# Side-chain changes in a minibinder against cysteine dioxygenase

The target is cysteine dioxygenase.

Target sequence: MFKEIKNYDYRHTTEFDFKVLCELLANEQHGLAVEQIKVLAQEIESKNLYFDKGNYTRNIIRDNKDCWLGLLCWDKGAITRIHGHPEQSFIYILEGSLSCKSFDKDALTELKFREINNREFRYNKGIKGKMDNYIHQISATQKSISLHYYSDNPMKGEIFDI

Starting binder sequence: MRELEEKLARDFAKVDPYVRRNAEFMARILIRSIHLFKADLSEEESYLLLKAVLKAYGFDLKDFSEETLREILKALREVVKEYWARKAAQ

Predicted complex (target, then binder):
Amino acid sequence: MFKEIKNYDYRHTTEFDFKVLCELLANEQHGLAVEQIKVLAQEIESKNLYFDKGNYTRNIIRDNKDCWLGLLCWDKGAITRIHGHPEQSFIYILEGSLSCKSFDKDALTELKFREINNREFRYNKGIKGKMDNYIHQISATQKSISLHYYSDNPMKGEIFDI
Amino acid sequence: MRELEEKLARDFAKVDPYVRRNAEFMARILIRSIHLFKADLSEEESYLLLKAVLKAYGFDLKDFSEETLREILKALREVVKEYWARKAAQ
């Protein structure tokens, strides 16, 4: 049985320009975006990040109509629902690693298994207006921190294992 | 950093009437973002980042010709070079 996912507002005390990062990601300038994320990684203040035992959290940086940006903090053993996404989905691993299983929409059969390792990213682009793009389930075998960008609120993503 | 911002605004004021009208604001947002313009960025990478900064702060890129954006970039890159030179001397 899946526990409630806690959301926190990320209180940022640096002058890092999250507006610019969101613009780079929205325009698929991933090389430049990764370079800016590396700057952010040096400035992340752990006191502003919340972990939940055996689970993951969303530490939300921006949440507006065209940009959702957040830091997900994964305790060992954390696992998501099988879920879909809005049109654009970008994940960068700041610390640790994440295991990702992708699924066929209708049969929910596993299509691929992939590790996303430290300092790697994964980007998926689907169909605007749909919330069932790139169906997957993510798990953490170790304590991890990842940066997530979505072109819309990821909590609107369709859930497939309920 | 005020000195570099003022230099940038003066250079922007010479580009065209639209840039001149916005020169102080454009200089301010670019100086605020200057640490993002790493010393090893290519001209094309800097161009893309310039456009992202302008768009993030509300400019419609259709209001600029590419020639205008390249003139803005030229002025910006001189200031970026000075910024990193000063940081290296500290």

Every structure here is computed, and every gain or loss in binding is a prediction model's judgement of the interface rather than a measurement.

## The face of helix 3

With the starting design as the reference, binder Leu48 on helix 3 rests against target Leu32. What does Leu48Lys do, putting a charge on this nonpolar spot?

Result: Predicted binding is essentially unchanged, and the reference stays. The lysine only grazes target Gln29 and Leu32. The position probably lies near the rim of the interface, where a charged tip can reach water.

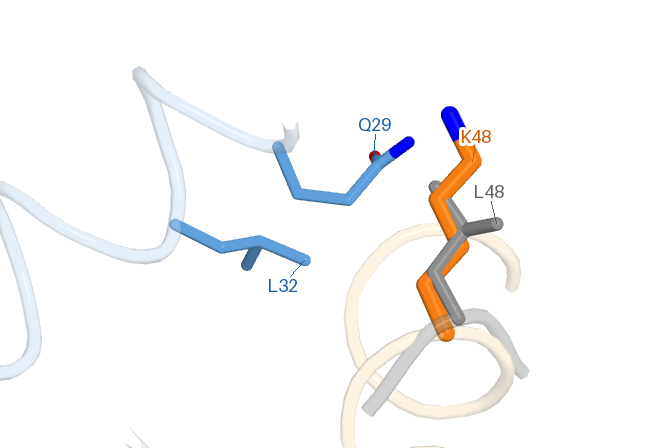
Leu48Lys beside target Gln29 and Leu32, with the old side chain in gray, the new one in orange and the target's residues in blue. Only one of the repeated predictions is pictured each time, with dashes for its possible hydrogen bonds; the text follows the consensus of the predictions, so the two can differ.

Two turns along, binder Ala56 sits against target Lys19 and Val20. How does the much longer side chain of Ala56Met fare?

Result: The model rates the two about equally, so alanine remains. Methionine keeps both neighbours and also reaches target Phe16 and Glu23. Elsewhere, the binder's loop gains packing but brings its Asp40 near the like charge of target Glu35, while helix 3 loses contacts with target Leu24 and Leu32. These effects may cancel.

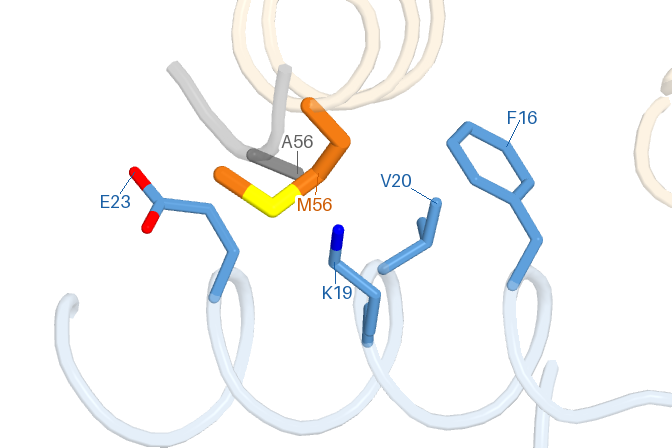
Ala56Met with target Phe16, Lys19, Val20 and Glu23.

Binder Leu49 makes only glancing contact with target Val20, Leu24, Leu32 and Gln36. What follows from Leu49Lys?

Result: Predicted binding is greatly reduced, and the model cannot place the binder with confidence. Light as its contacts are, the leucine faces a mostly nonpolar patch, where burying a charge would probably be costly.

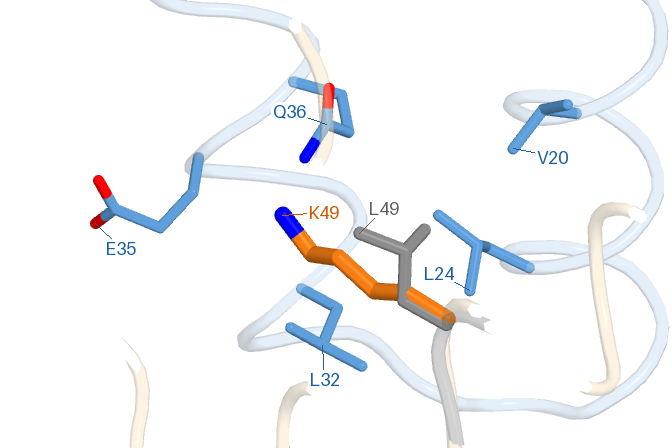
Leu49Lys laid onto the reference pose, among target Val20, Leu24, Leu32, Glu35 and Gln36.

## Helix 2 and its neighbours on helix 3

Binder Ile29, on helix 2, has no consistent contact with the target. Does trimming it, Ile29Ala, make a difference?

Result: The mutant outperforms the reference in silico and takes its place, so Ala29 is carried forward. Alanine has no steady partner either, but binder His35 now lies against target Asp17. The smaller side chain may let helix 2 settle differently, though the contacts at position 29 do not explain the gain.

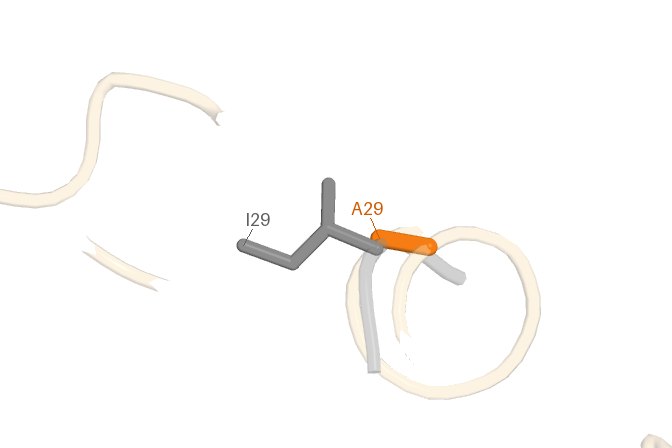
Ile29Ala, with no target residue near enough to be drawn.

Binder Leu36 touches target Asp17, Val20 and Gln36, with a backbone hydrogen bond to that glutamine, while binder Leu49 brushes the patch around target Leu24 and Leu32. What happens when Leu36Met and Leu49Ala come together?

Result: There is a large predicted loss, with no reliable arrangement of the two chains. Alanine may leave a hollow where leucine stood, but this mutant alone cannot separate the two changes.

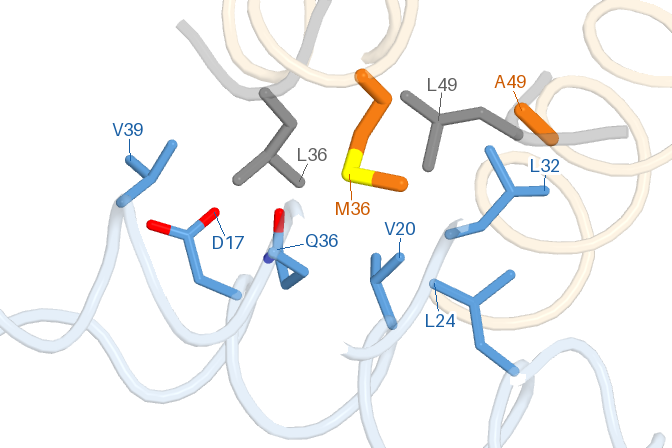
Leu36Met and Leu49Ala with target Asp17, Val20, Leu24, Leu32, Gln36 and Val39.

Leu36Ile keeps the size of the binder side chain that meets target Asp17, Val20 and Gln36, and moves its branch toward the backbone. Are the two isomers interchangeable?

Result: By the model, this mutant is less likely to bind. Isoleucine touches only target Gln36 and loses the backbone hydrogen bond, and binder His35 no longer packs against target Asp17. The early branch probably keeps it from lying across the surface as leucine does.

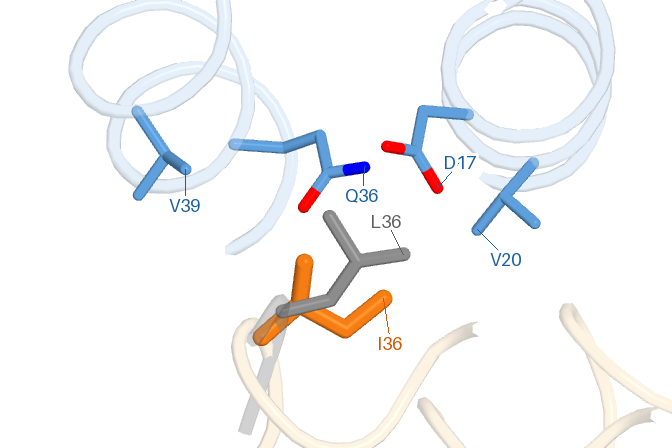
Leu36Ile with target Asp17, Val20, Gln36 and Val39.

Binder Leu49 skims target Val20, Leu24, Leu32 and Gln36, and binder Ala56 meets target Lys19 and Val20, with a backbone hydrogen bond to the lysine. What comes of enlarging both, with Leu49Arg and Ala56Tyr?

Result: The pair underperforms badly in silico, and the binder's placement becomes uncertain. Since lysine alone at position 49 has a similar effect, the charged arginine is the likelier cause, although the tyrosine may contribute.

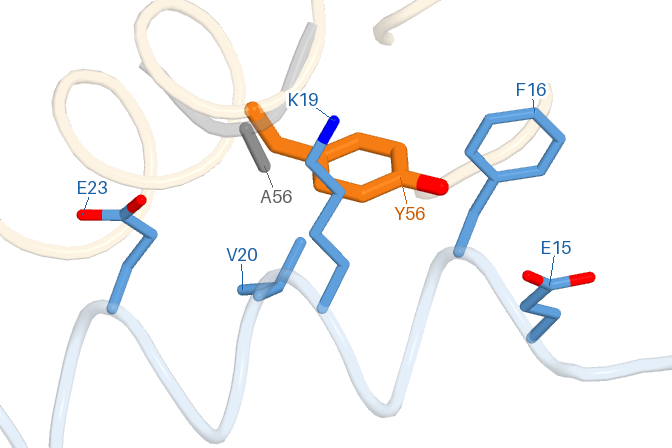
Ala56Tyr laid onto the reference pose, near target Glu15, Phe16, Lys19, Val20 and Glu23.

What about Leu36Met by itself, offering a flexible, unbranched chain where the binder's leucine meets target Asp17, Val20 and Gln36?

Result: Predicted binding holds level, and leucine is retained. Methionine preserves those contacts and the backbone hydrogen bond, and extends to target Phe16, so it seems able to mimic leucine. This points to Leu49Ala as the main trouble in their joint mutant. Binder His35 loses its packing against target Asp17 here too, so that loss alone is a poor explanation for other outcomes.

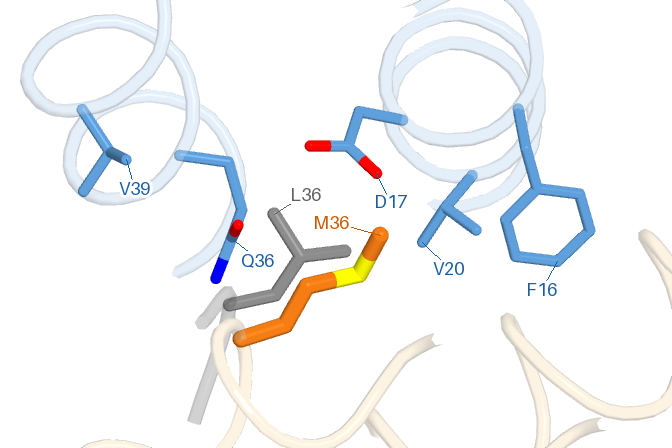
Leu36Met with target Phe16, Asp17, Val20, Gln36 and Val39.

On helix 3, binder Val53 leans on target Val20. How does an aromatic ring, Val53Phe, suit this nonpolar contact?

Result: Predicted binding is reduced. For all its bulk, phenylalanine still reaches only target Val20. At target Asp17, a hydrogen bond from binder Ser33 appears and packing from binder His35 disappears. The ring may be too large to let the helices sit as before.

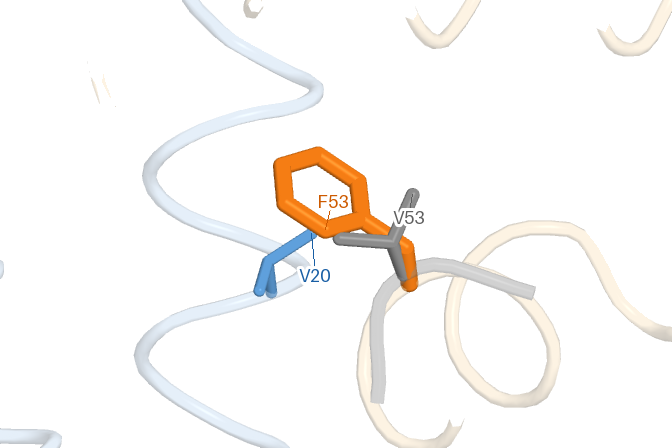
Val53Phe against target Val20.

Binder Leu36 has two polar neighbours on the target, Asp17 and Gln36, as well as the nonpolar Val20. What does the polar ring of Leu36His do among them?

Result: The model predicts a loss. Histidine hydrogen-bonds to target Asp17 and Gln36, keeps the backbone bond and reaches target Leu40, but leaves target Val20. Isoleucine also gives up that valine while methionine keeps it, which suggests that covering it is worth more than new hydrogen bonds that must compete with water.

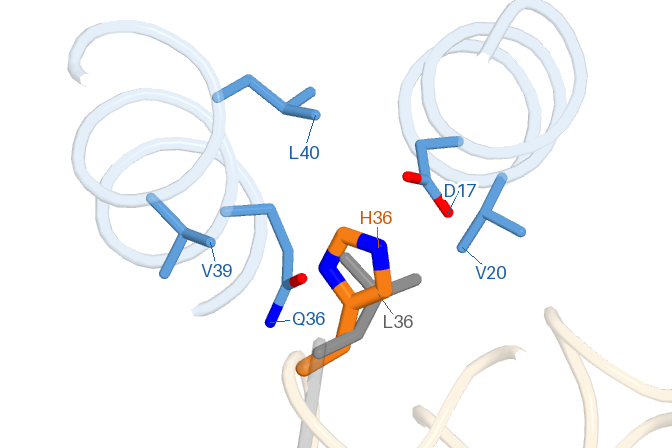
Leu36His with target Asp17, Val20, Gln36, Val39 and Leu40.

## Helix 3 opposite target Glu23, Leu24 and Leu32

Binder Leu48 still rests on target Leu32. How does Leu48Lys behave in a reference that carries Ala29?

Result: This time it underperforms in silico. Lysine maintains the contact with target Leu32, and binder His35 loses its packing against target Asp17. The contacts do not really explain the drop, but tolerance for a change evidently can depend on the rest of the binder.

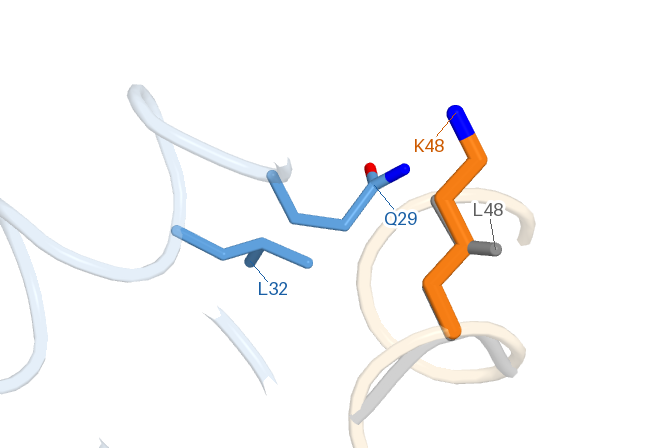
Leu48Lys with target Gln29 and Leu32.

Binder Lys55 lies along target Glu23 and forms a salt bridge with it. What is the effect of Lys55Tyr?

Result: The mutant is far less likely to bind, by the model. Tyrosine still lies against target Glu23, but a neutral ring cannot form the salt bridge. The positive charge therefore appears to be the valuable part of this lysine.

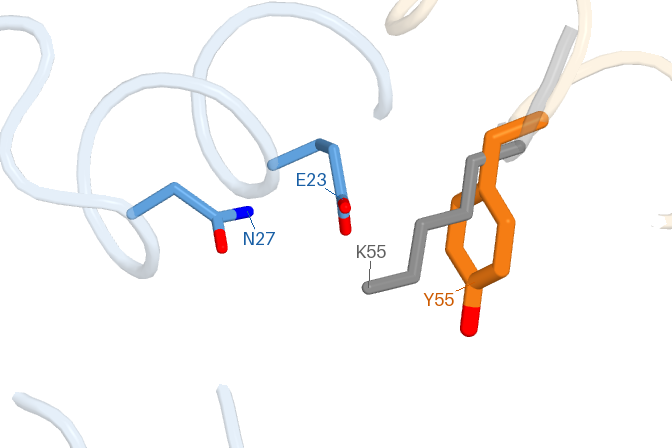
Lys55Tyr with target Glu23 and Asn27.

Binder Ala52 touches target Leu24 with its single methyl group. What happens with the bulkier Ala52Ile?

Result: Predicted binding is greatly improved, and this mutant becomes the reference. Isoleucine spans target Glu23, Leu24 and Asn27, probably filling space that alanine leaves empty. The pose also shifts. Binder Arg32 now packs against target Asp17 and forms a salt bridge with it, binder His35 and Leu36 let go of that aspartate, and the histidine hydrogen-bonds to target Gln36. Some of the gain may come from this rearrangement.

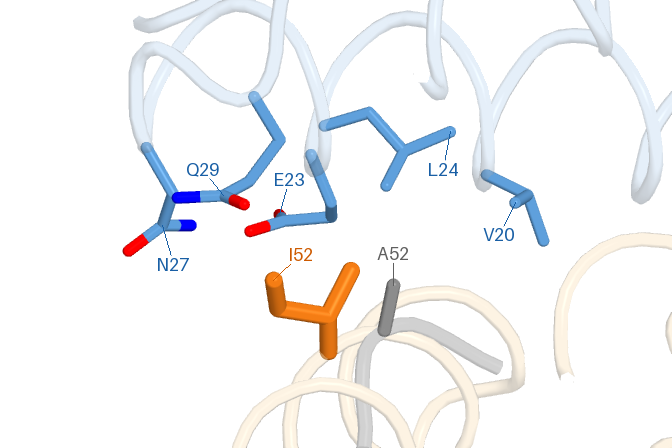
Ala52Ile with target Val20, Glu23, Leu24, Asn27 and Gln29.

In the shifted pose, binder Leu49 sits against target Leu32. How does Leu49Tyr, large but uncharged, fare there?

Result: The predicted loss is large. Tyrosine retains target Leu32 and adds a hydrogen bond to target Gln29, yet on helix 2, binder Arg32, His35 and Leu36 lose packing against target Asp17, Val39 and Gln36, respectively. The ring may act as a wedge, gaining local contacts while loosening the other helix.

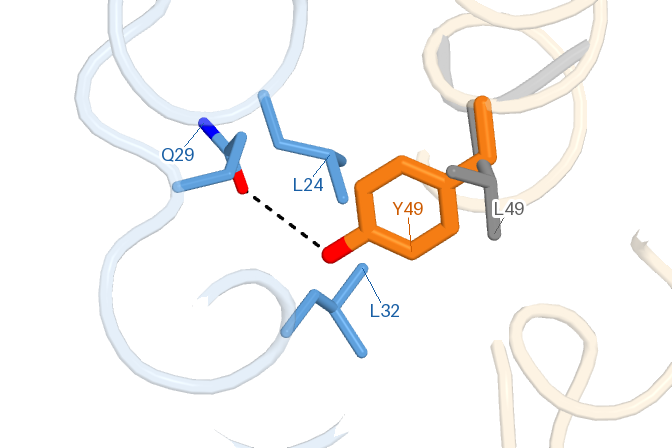
Leu49Tyr with target Leu24, Gln29 and Leu32.

Binder Phe25, on helix 2, meets target Phe16, and binder Leu49 meets target Leu32. What if both become isoleucine, through Phe25Ile and Leu49Ile?

Result: Predicted binding is reduced. Binder Ile49 still touches target Leu32, but binder Ile25 has no lasting partner. Packing also lapses between binder Leu36 and target Gln36, and between binder Ala56 and target Glu23. The missing aromatic contact, the altered branching at position 49, or both could be responsible.

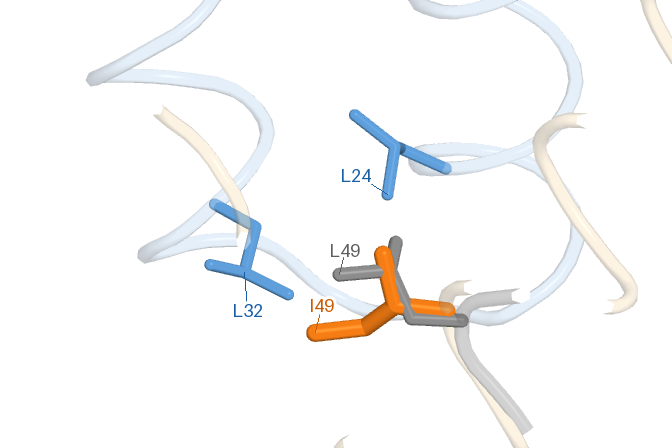
Leu49Ile with target Leu24 and Leu32.

## The loop and the edges of the helix 3 face

Binder Leu41, in the loop between helices 2 and 3, has no regular target contact, while binder Tyr57 lies on target Phe16 and Val20. What do Leu41Met and Tyr57Ala do together?

Result: The model predicts a gain, and both changes enter the reference. Methionine reaches target Leu32, while alanine scarcely meets target Phe16. Binder Ala29 and Arg32 now settle against that phenylalanine and binder Leu48 meets target Gln29, although binder Ala56 leaves target Glu23. Removing the tyrosine may let helix 2 approach, and methionine may anchor the loop, but neither change is tested alone.

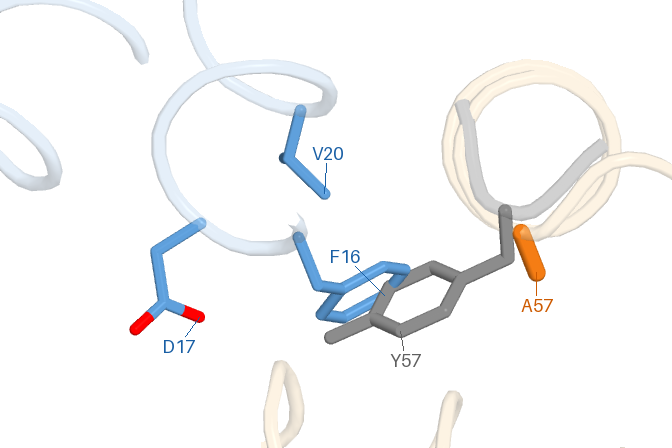
Tyr57Ala with target Phe16, Asp17 and Val20.

Binder Leu48 now touches target Gln29. What does a negative charge, Leu48Glu, do at this position?

Result: Predicted binding is about the same, and the reference keeps its leucine. Glutamate makes no persistent contact with the target and presumably turns toward water, so the packing against target Gln29 seems to contribute little.

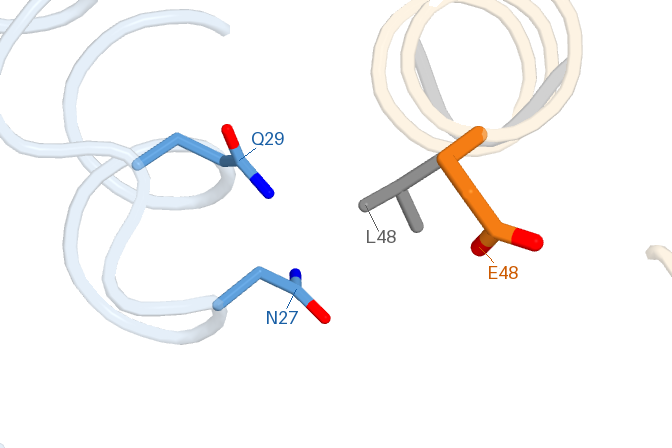
Leu48Glu with target Asn27 and Gln29.

## The interface as a whole

The best design of the series carries Ile29Ala, Leu41Met, Ala52Ile and Tyr57Ala. It far outperforms the starting design in silico, and its interface is predicted with confidence.

Final binder sequence: MRELEEKLARDFAKVDPYVRRNAEFMARALIRSIHLFKADMSEEESYLLLKIVLKAAGFDLKDFSEETLREILKALREVVKEYWARKAAQ

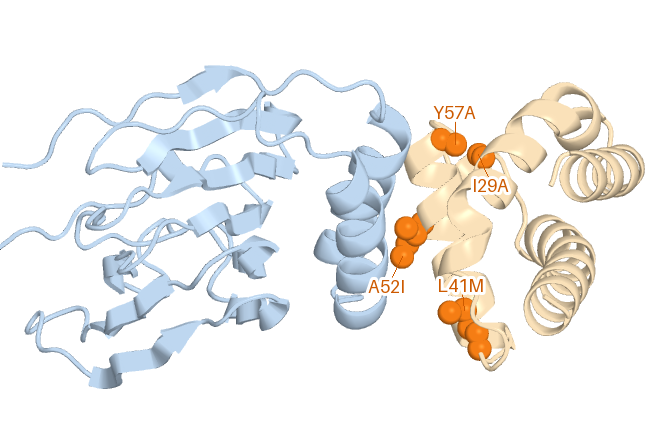
The whole final complex, with the target in pale blue, the binder in pale orange and the side chains that differ from the start as orange spheres.

What, then, does this target want from a binder? The predictions favor closely fitted aliphatic side chains over the nonpolar patch formed by target Val20, Leu24 and Leu32. On the binder, that means isoleucine rather than alanine at position 52, leucine at 49 and valine rather than phenylalanine at 53. Binder position 36, beside target Gln36, takes leucine or methionine, and position 56 takes alanine or methionine. Alanine at 29 is favored, as is the pairing of alanine at 57 with methionine at 41, which accompanies new packing of helix 2 against target Phe16.

Around this core, the predictions favor positive charges opposite the target's acids. The best evidence is for binder Lys55 with target Glu23. The final model also has salt bridges from binder Arg32 and Lys38 to target Asp17 and Glu35, respectively, and a hydrogen bond from binder His35 to target Gln36, though no mutant tests these directly.

Above all, the predictions argue against putting a charge or a large ring at binder position 49, probably against shrinking it to alanine, and against giving up the salt bridge at 55. They also disfavor isoleucine or histidine at 36, and a charge at 48 is neutral at best. New hydrogen bonds bring no predicted benefit at 36 or 49, where they come at the expense of packing.